Minibinder variants against a HIT domain-containing protein

Target, a HIT domain-containing protein from the Terrabacteria group: MKPAAACFVCQKVRGEIAIPGGLIYRDELVQATHLFPNRQGLVYLGYLMIEPLRHAPELADLTVEEAQAIGLLMSRLSRALKEILKAEHVYAFVLGDDVPHLHLHLVARHRGAPQQYRGVHVTEWPEAPRGGKAEIITLTARLHAFLAR

Starting minibinder, 66 residues: GDDAKESLDEYIGIDEADLILLKEYNTDPSSPIHNVFILFNKKSKQYIKAKWSDELNAFLVEMKDA

Predicted structure:
């Protein structure tokens, strides 16, 4: 048995893993999905992942066209999150410790987030708006429709 | 990739609907077995060692290079 060339993100791109809510966006270079629910079936609502379709390990590995596509999608989805969720702010960051396929975190800061939870720790806010599959389906559909306008 | 070491660092996800949790190693965050699980895949009928990724909210299984 030989190892698959694919990683978790490549599996998402190829449709090998069910994505709660489906795709928010996809073109020939990039896609966006909502973060999956955790093991308890819940997730911070408005936590998006933007990923190149190609197995590009890091930002430094993007082609010019991929970098442009990601930048544009980040801007469009940030506007969508502010309008649909009334987000006060949108965080964008890259970690990539678990899987070497670039996945950019785009995270809405909902109204009322306490100061100590702002930034990359916003998902630790205990009262943050969270939801399961049904809420993700609804949000994904609204984000998708926003981008189609 | 140029060697088996790079292949060993690749992980794949598995559909949670097919998984039964058998054992959880959830101790010290600095431990190499933190967030490690033994699962049974109902579809493949195989036991799997997997790590939970808090970054991705997914179980990741290391690809073997055997």
């Amino acid at each position: 048995m030989k190892p698959a060339a694919a990683c978790f993100v490549c599996q998402k791109v190829r449709g090998e893993i069910a994505i709660p809510g489906g795709l928010i966006y996809r073109d020939e270079l990039v896609q966006a999905t909502h973060l999956f629910p955790n093991r308890q079936g819940l997730v911070y609502l408005g936590y998006l992942m933007i990923e190149p379709l190609r197995h590009a390990p890091e930002l430094a590995d993007l082609t010019v066209e991929e970098a442009q596509a990601i930048g544009l999608l980040m801007s469009r989805l940030s506007r969508a999150l502010k309008e649909i969720l009334k987000a006060e702010h949108v965080y964008a960051f890259v970690l990539g410790d678990d899987v070497p396929h670039l996945h950019l975190h785009l995270v809405a800061r909902h109204r009322g987030a306490p100061q100590q939870y702002r930034g990359v720790h916003v998902t630790e806010w205990p009262e943050a708006p969270r939801g399961g599959k049904a809420e993700i389906i609804t949000l994904t559909a609204r984000l998708h429709a926003f981008l189609a306008r | 990739g140029d060697d088996a070491k790079e292949s060993l660092d690749e992980y794949i996800g598995i559909d949670e609907a097919d998984l039964i949790l058998l054992k959880e190693y959830n101790t010290d965050p600095s431990s190499p077995i933190h967030n490690v699980f033994i699962l049974f895949n109902k579809k493949s009928k195989q036991y799997i060692k997997a790590k939970w990724s808090d970054e991705l909210n997914a179980f990741l299984v290391e690809m073997k290079d055997a």

The site is mostly loops, bordered by a helix carrying target A6, F8 and Q11. The binder's first helix meets that helix, its E55–L56 loop reaches target G96–V99, H103 and H105, and its strands lie against target F8 and L35–R39. All structures and binding effects here are model predictions, not experimental findings.

Step 1. The Y11D, A66L variant is expected to bind less tightly than the starting design, our first baseline. Binder Y11, in helix 1, makes a backbone-to-backbone hydrogen bond with target F8, while the terminal A66 has no lasting contact. The variant cannot be placed reliably. Aspartate keeps the same backbone atoms, so that bond alone does not explain the loss. Neither mutation is kept.

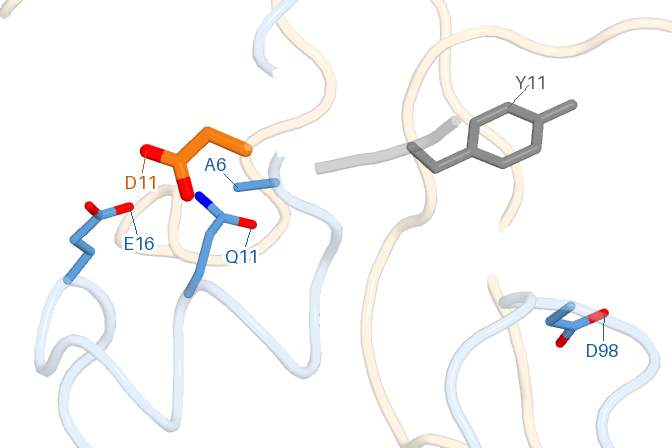
Y11D laid onto the baseline pose near target A6, Q11, E16 and D98, with the old side chain gray, the new one orange and target residues blue. Each close-up shows one of several predicted models, with close polar atoms joined by dashes; a bond that most other predictions lack is treated as absent in the text.

Step 2. With G13H and L60D, the modelled binder appears to bind less tightly. In the baseline, the loop backbone at binder G13 hydrogen-bonds to target Q11, and L60 in strand 4 rests against target F8. The new pose is uncertain, but a charged aspartate is plausibly a poor partner for that aromatic ring. The baseline stands.

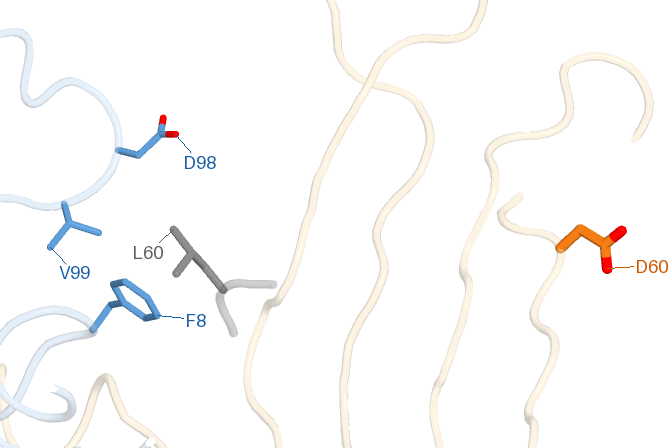
L60D laid onto the baseline pose, with target F8, D98 and V99.

Step 3. Next to the baseline, the F37Y, E55L variant is predicted to bind worse. Binder F37, in strand 2, lies against target R39. The loop residue E55 hydrogen-bonds to target H103 and H105 and to the backbone of G96 and D97. A leucine side chain cannot make those bonds, which may be why no clear binding mode emerges. Both mutations are dropped.

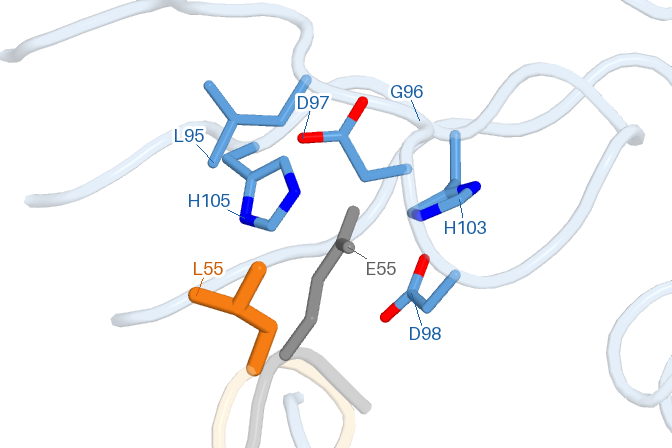
E55L with target L95, G96, D97, D98, H103 and H105.

Step 4. The E55Y, N57S variant should, by prediction, bind less tightly than the baseline. Binder N57, in strand 4, fits along target L35–N38 and hydrogen-bonds to the F36 backbone. Serine may be too short to do the same, and tyrosine puts a bulky neutral ring in place of the E55 carboxylate. Without a dependable pose, these remain inferences. The baseline is unchanged.

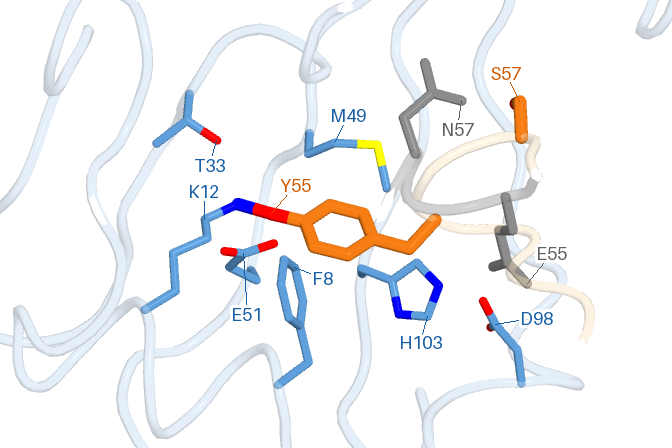
E55Y and N57S with target residues including F8, M49, D98 and H103.

Step 5. With W52Q and N57V, predicted binding weakens. Binder W52, in strand 3, lays its broad ring against target N38 and R39. Glutamine offers less surface, and valine lacks the amide with which N57 can bond to target F36. Either could loosen the hold on this target loop, though the variant's placement is unresolved. The pair is set aside.

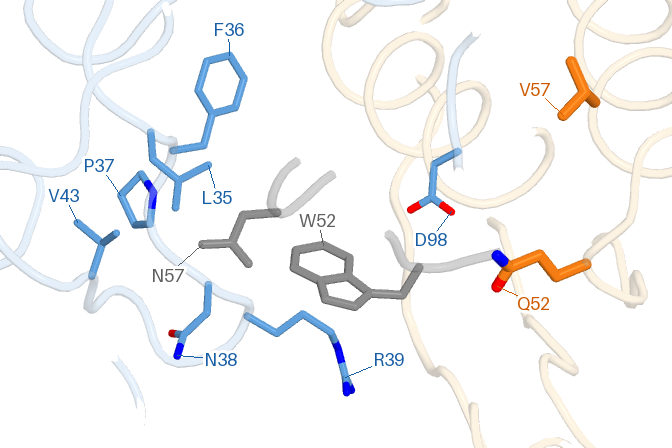
N57V and W52Q laid onto the baseline pose, with target L35–R39, V43 and D98.

Step 6. Next to the baseline, the I12F, K64G variant is predicted to bind far better. In helix 1, binder I12 touches target A6 and Q11, whereas F12 lies against Q11 and I17. The pose shifts: binder Y11 gains packing with target I17 and P20 and a backbone hydrogen bond with A18. The binder gives up the G13 bond to target Q11, along with the packing of F37 on target R39 and of E55 on target H103. Position 64, in strand 4, has no steady contact before or after, so the larger ring reaching a nonpolar patch is the likelier cause, though it is not tested alone. This variant becomes the baseline.

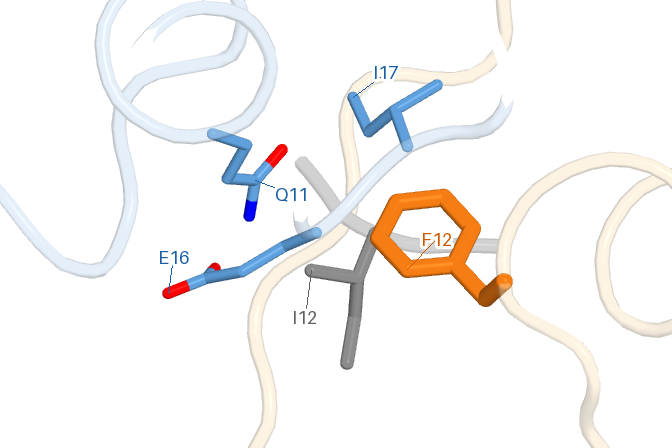
I12F with the old binder laid onto the new pose, beside target Q11, E16 and I17.

Step 7. The E55D, L60W variant is expected to bind far less tightly than the new baseline. Aspartate keeps the charge of binder E55 but is one carbon shorter, perhaps too short to bridge the target's backbone and histidines. Binder L60 now sits among target F8, D98 and V99, where tryptophan may not fit. No reliable pose separates these explanations, and neither mutation is kept.

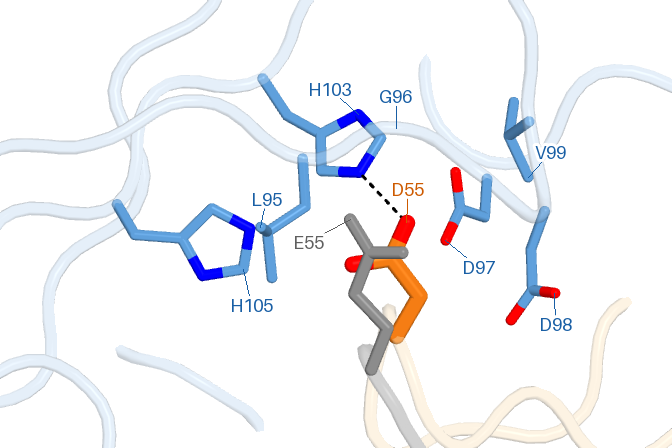
E55D with target L95–V99, H103 and H105.

Step 8. With Y11L and E55T, the modelled binder appears to bind much more weakly. Binder Y11 covers target I17, P20 and F36, a spread that leucine probably cannot match. Threonine can hydrogen-bond, but has neither the reach nor the charge of E55. The variant finds no convincing position, and the baseline stands.

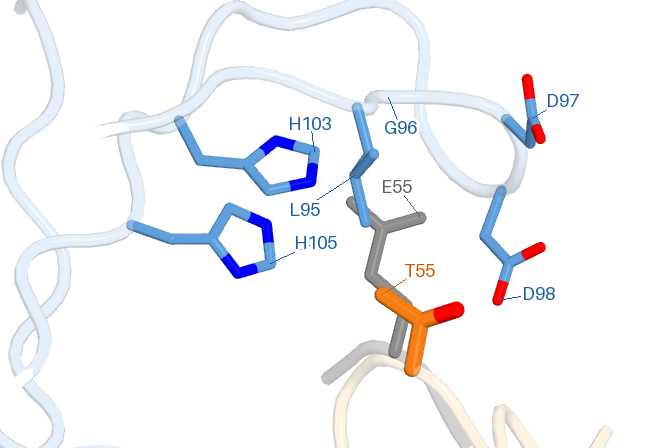
E55T laid onto the baseline pose, with target L95–D98, H103 and H105.

Step 9. Against the baseline, the Y11W, E55F variant is computed to bind far worse. Tryptophan keeps binder position 11 aromatic but enlarges the ring facing target I17, P20 and F36. Phenylalanine removes all side-chain hydrogen bonding at position 55. The pose is uncertain and the second change could account for the loss, so tryptophan's own effect is unknown. Both are dropped.

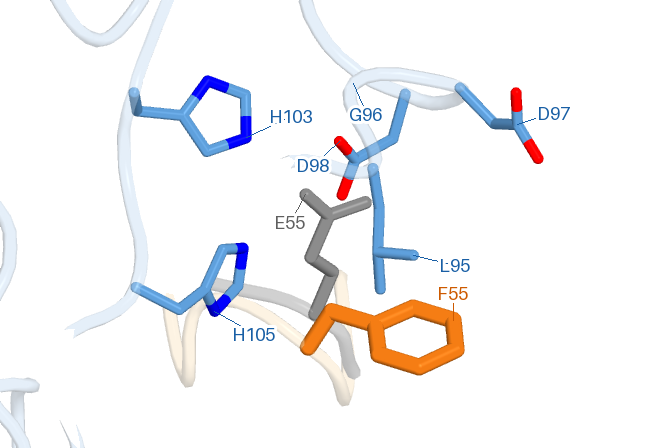
E55F with target L95–D98, H103 and H105.

Step 10. The F12K, I33Q variant is expected to bind far less tightly than the baseline. Lysine puts a flexible, charged chain where the binder's F12 ring meets target Q11 and I17. Binder I33, in a loop, only grazes target R39, so losing the ring seems the larger cost, although no trustworthy pose confirms it. The baseline is retained.

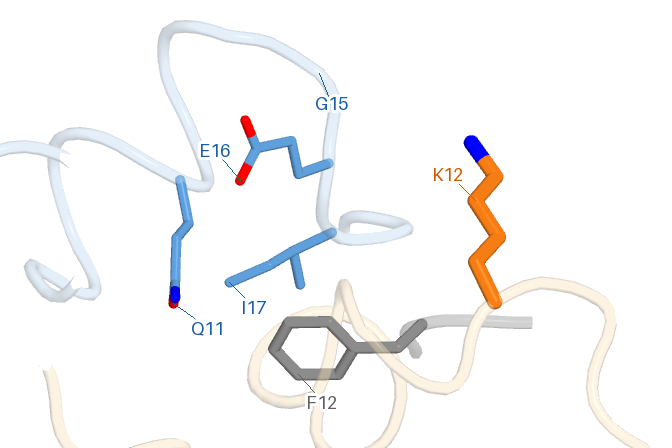
F12K laid onto the baseline pose, with target Q11, G15, E16 and I17.

Step 11. With I33W and E55K, predicted binding falls sharply. Binder E55 lies close to the like charge of target D98, so a positive residue might seem attractive. Lysine, however, cannot accept hydrogen bonds as a carboxylate does, and those bonds may outweigh the repulsion. Tryptophan at position 33 also adds bulk near target R39. The variant has no well-defined pose and is set aside.

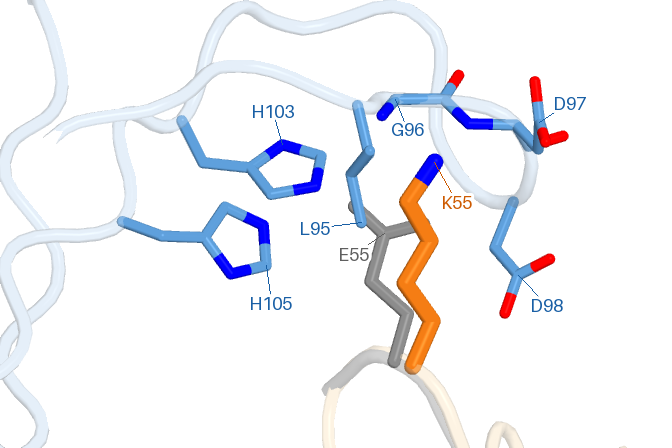
E55K laid onto the baseline pose, with target L95–D98, H103 and H105.

Step 12. Next to the baseline, the Y11A, L56K variant is predicted to bind far worse. Alanine removes the binder ring that covers target I17, P20 and F36. The binder's loop residue L56 nestles among target F8, V99 and H103, largely nonpolar surroundings that probably suit a charged lysine badly. The complex cannot be modelled with confidence, and neither mutation carries forward.

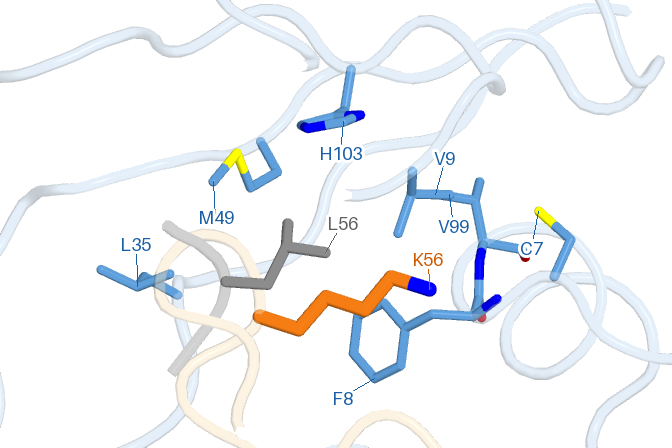
L56K laid onto the baseline pose, with target residues including F8, L35, M49, V99 and H103.

Step 13. The F12Y, E16P variant is expected to bind more tightly than the baseline. Binder Y12 keeps the packing against target Q11 and I17 and adds a hydrogen bond to Q11, as suits a ring with a polar tip. Binder position 16 makes no steady contact as either residue, though proline might stiffen its loop. The credit cannot be divided, and both mutations enter the baseline.

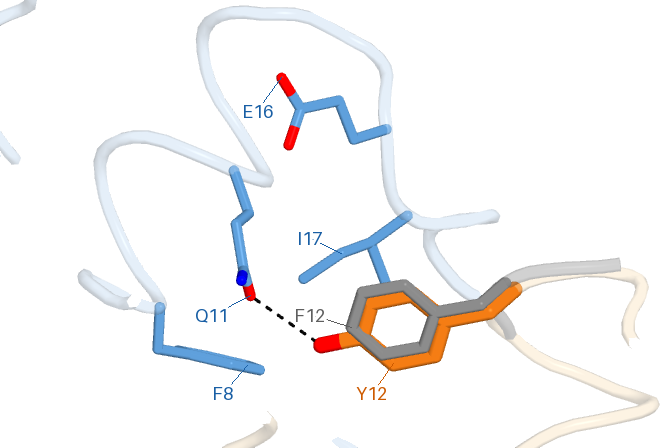
F12Y with target F8, Q11, E16 and I17.

Step 14. With S7Y and G64K, the modelled binder appears to bind more tightly. In helix 1, binder S7 has no lasting contact, while the longer Y7 just brushes target F36. Position 64 returns to its starting lysine and still does not engage the target. So light a contact does not fully explain the gain. This variant becomes the baseline.

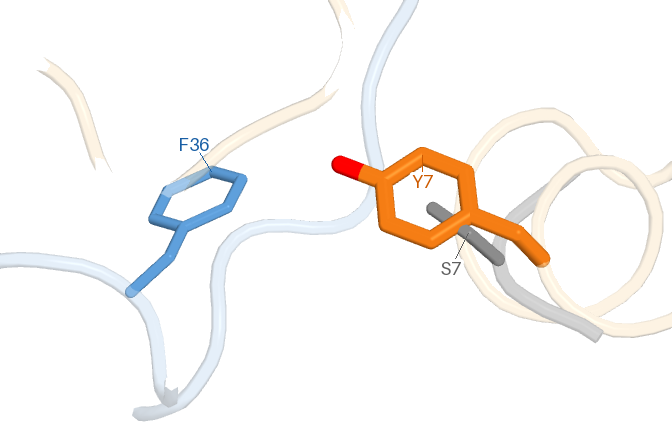
S7Y with target F36.

Step 15. Compared with the baseline, the E55L, N57M variant is predicted to bind worse. Binder L55 touches target L95, D98 and H105, but loses glutamate's hydrogen bonds to H103, H105 and the G96–D98 backbone. Binder M57 keeps contact with target L35 and N38 and reaches V43, while giving up F36 and P37, including the F36 hydrogen bond. Binder S53 and L60 also stop packing against target D98. Nonpolar contact seems a poor substitute for these polar bonds, and the baseline stays.

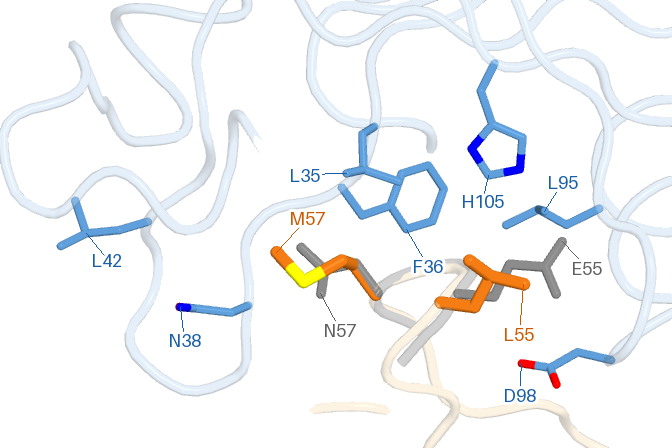
E55L and N57M with target L35, F36, N38, L42, L95, D98 and H105.

Step 16. The Y7S, Y12V variant is expected to bind far less tightly than the baseline. Binder S7 loses the faint touch on target F36, and V12 retains neither the packing on Q11 and I17 nor the Q11 hydrogen bond. The losses spread: binder Y11 leaves target P20, E55 loses its bond to the target D98 backbone, and the V61 backbone loses its bond to target Q11. Valine is probably too short to seat the helix, though Y7S may contribute. Neither is kept.

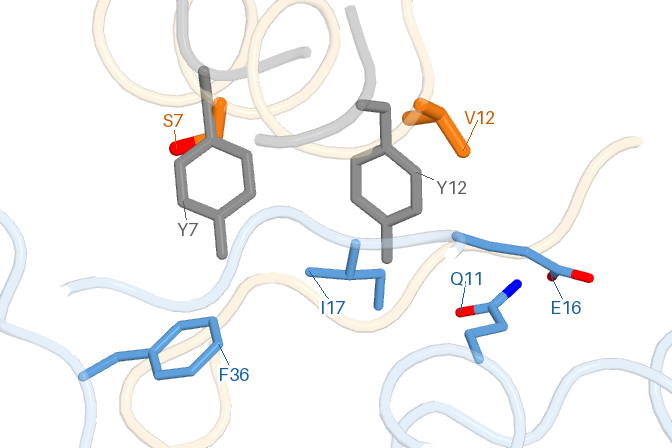
Y12V and Y7S with target Q11, E16, I17 and F36.

The best design is the step 14 variant, which differs from the start by S7Y, I12Y and E16P. It is predicted to bind far better than the start, with a confidently modelled interface.

Final sequence: GDDAKEYLDEYYGIDPADLILLKEYNTDPSSPIHNVFILFNKKSKQYIKAKWSDELNAFLVEMKDA

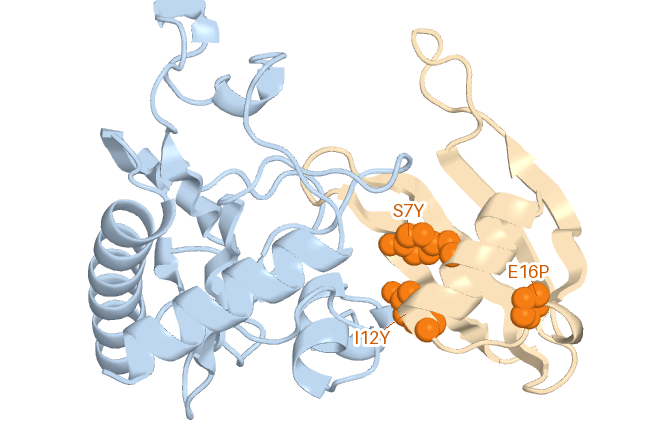
The whole final complex, with the target pale blue, the binder pale orange and side chains that differ from the start as orange spheres.

The predictions favor an aromatic face on binder helix 1. Position 12 does best with a ring against target Q11 and I17, with tyrosine adding a hydrogen bond. Y11 covers target I17, P20 and F36, and Y7 may help at the edge. They also favor precisely placed polar groups: glutamate at binder position 55 for the target's G96–D98 backbone, H103 and H105, despite the nearby negative charge, and asparagine at 57 for the target F36 backbone. Around these, binder leucines 56 and 60 cover target F8 and V99, while the rings of binder W52 and F59 lie against target R39.

The predictions disfavor shortening, neutralizing or reversing the charge of binder E55, removing the N57 amide, placing small or charged residues at 11 or 12, and putting charge at 56 or 60 or extra bulk at 60. Every mutation here comes paired with another, so these preferences are inferences, best supported where several variants agree, as at positions 12, 55 and 57.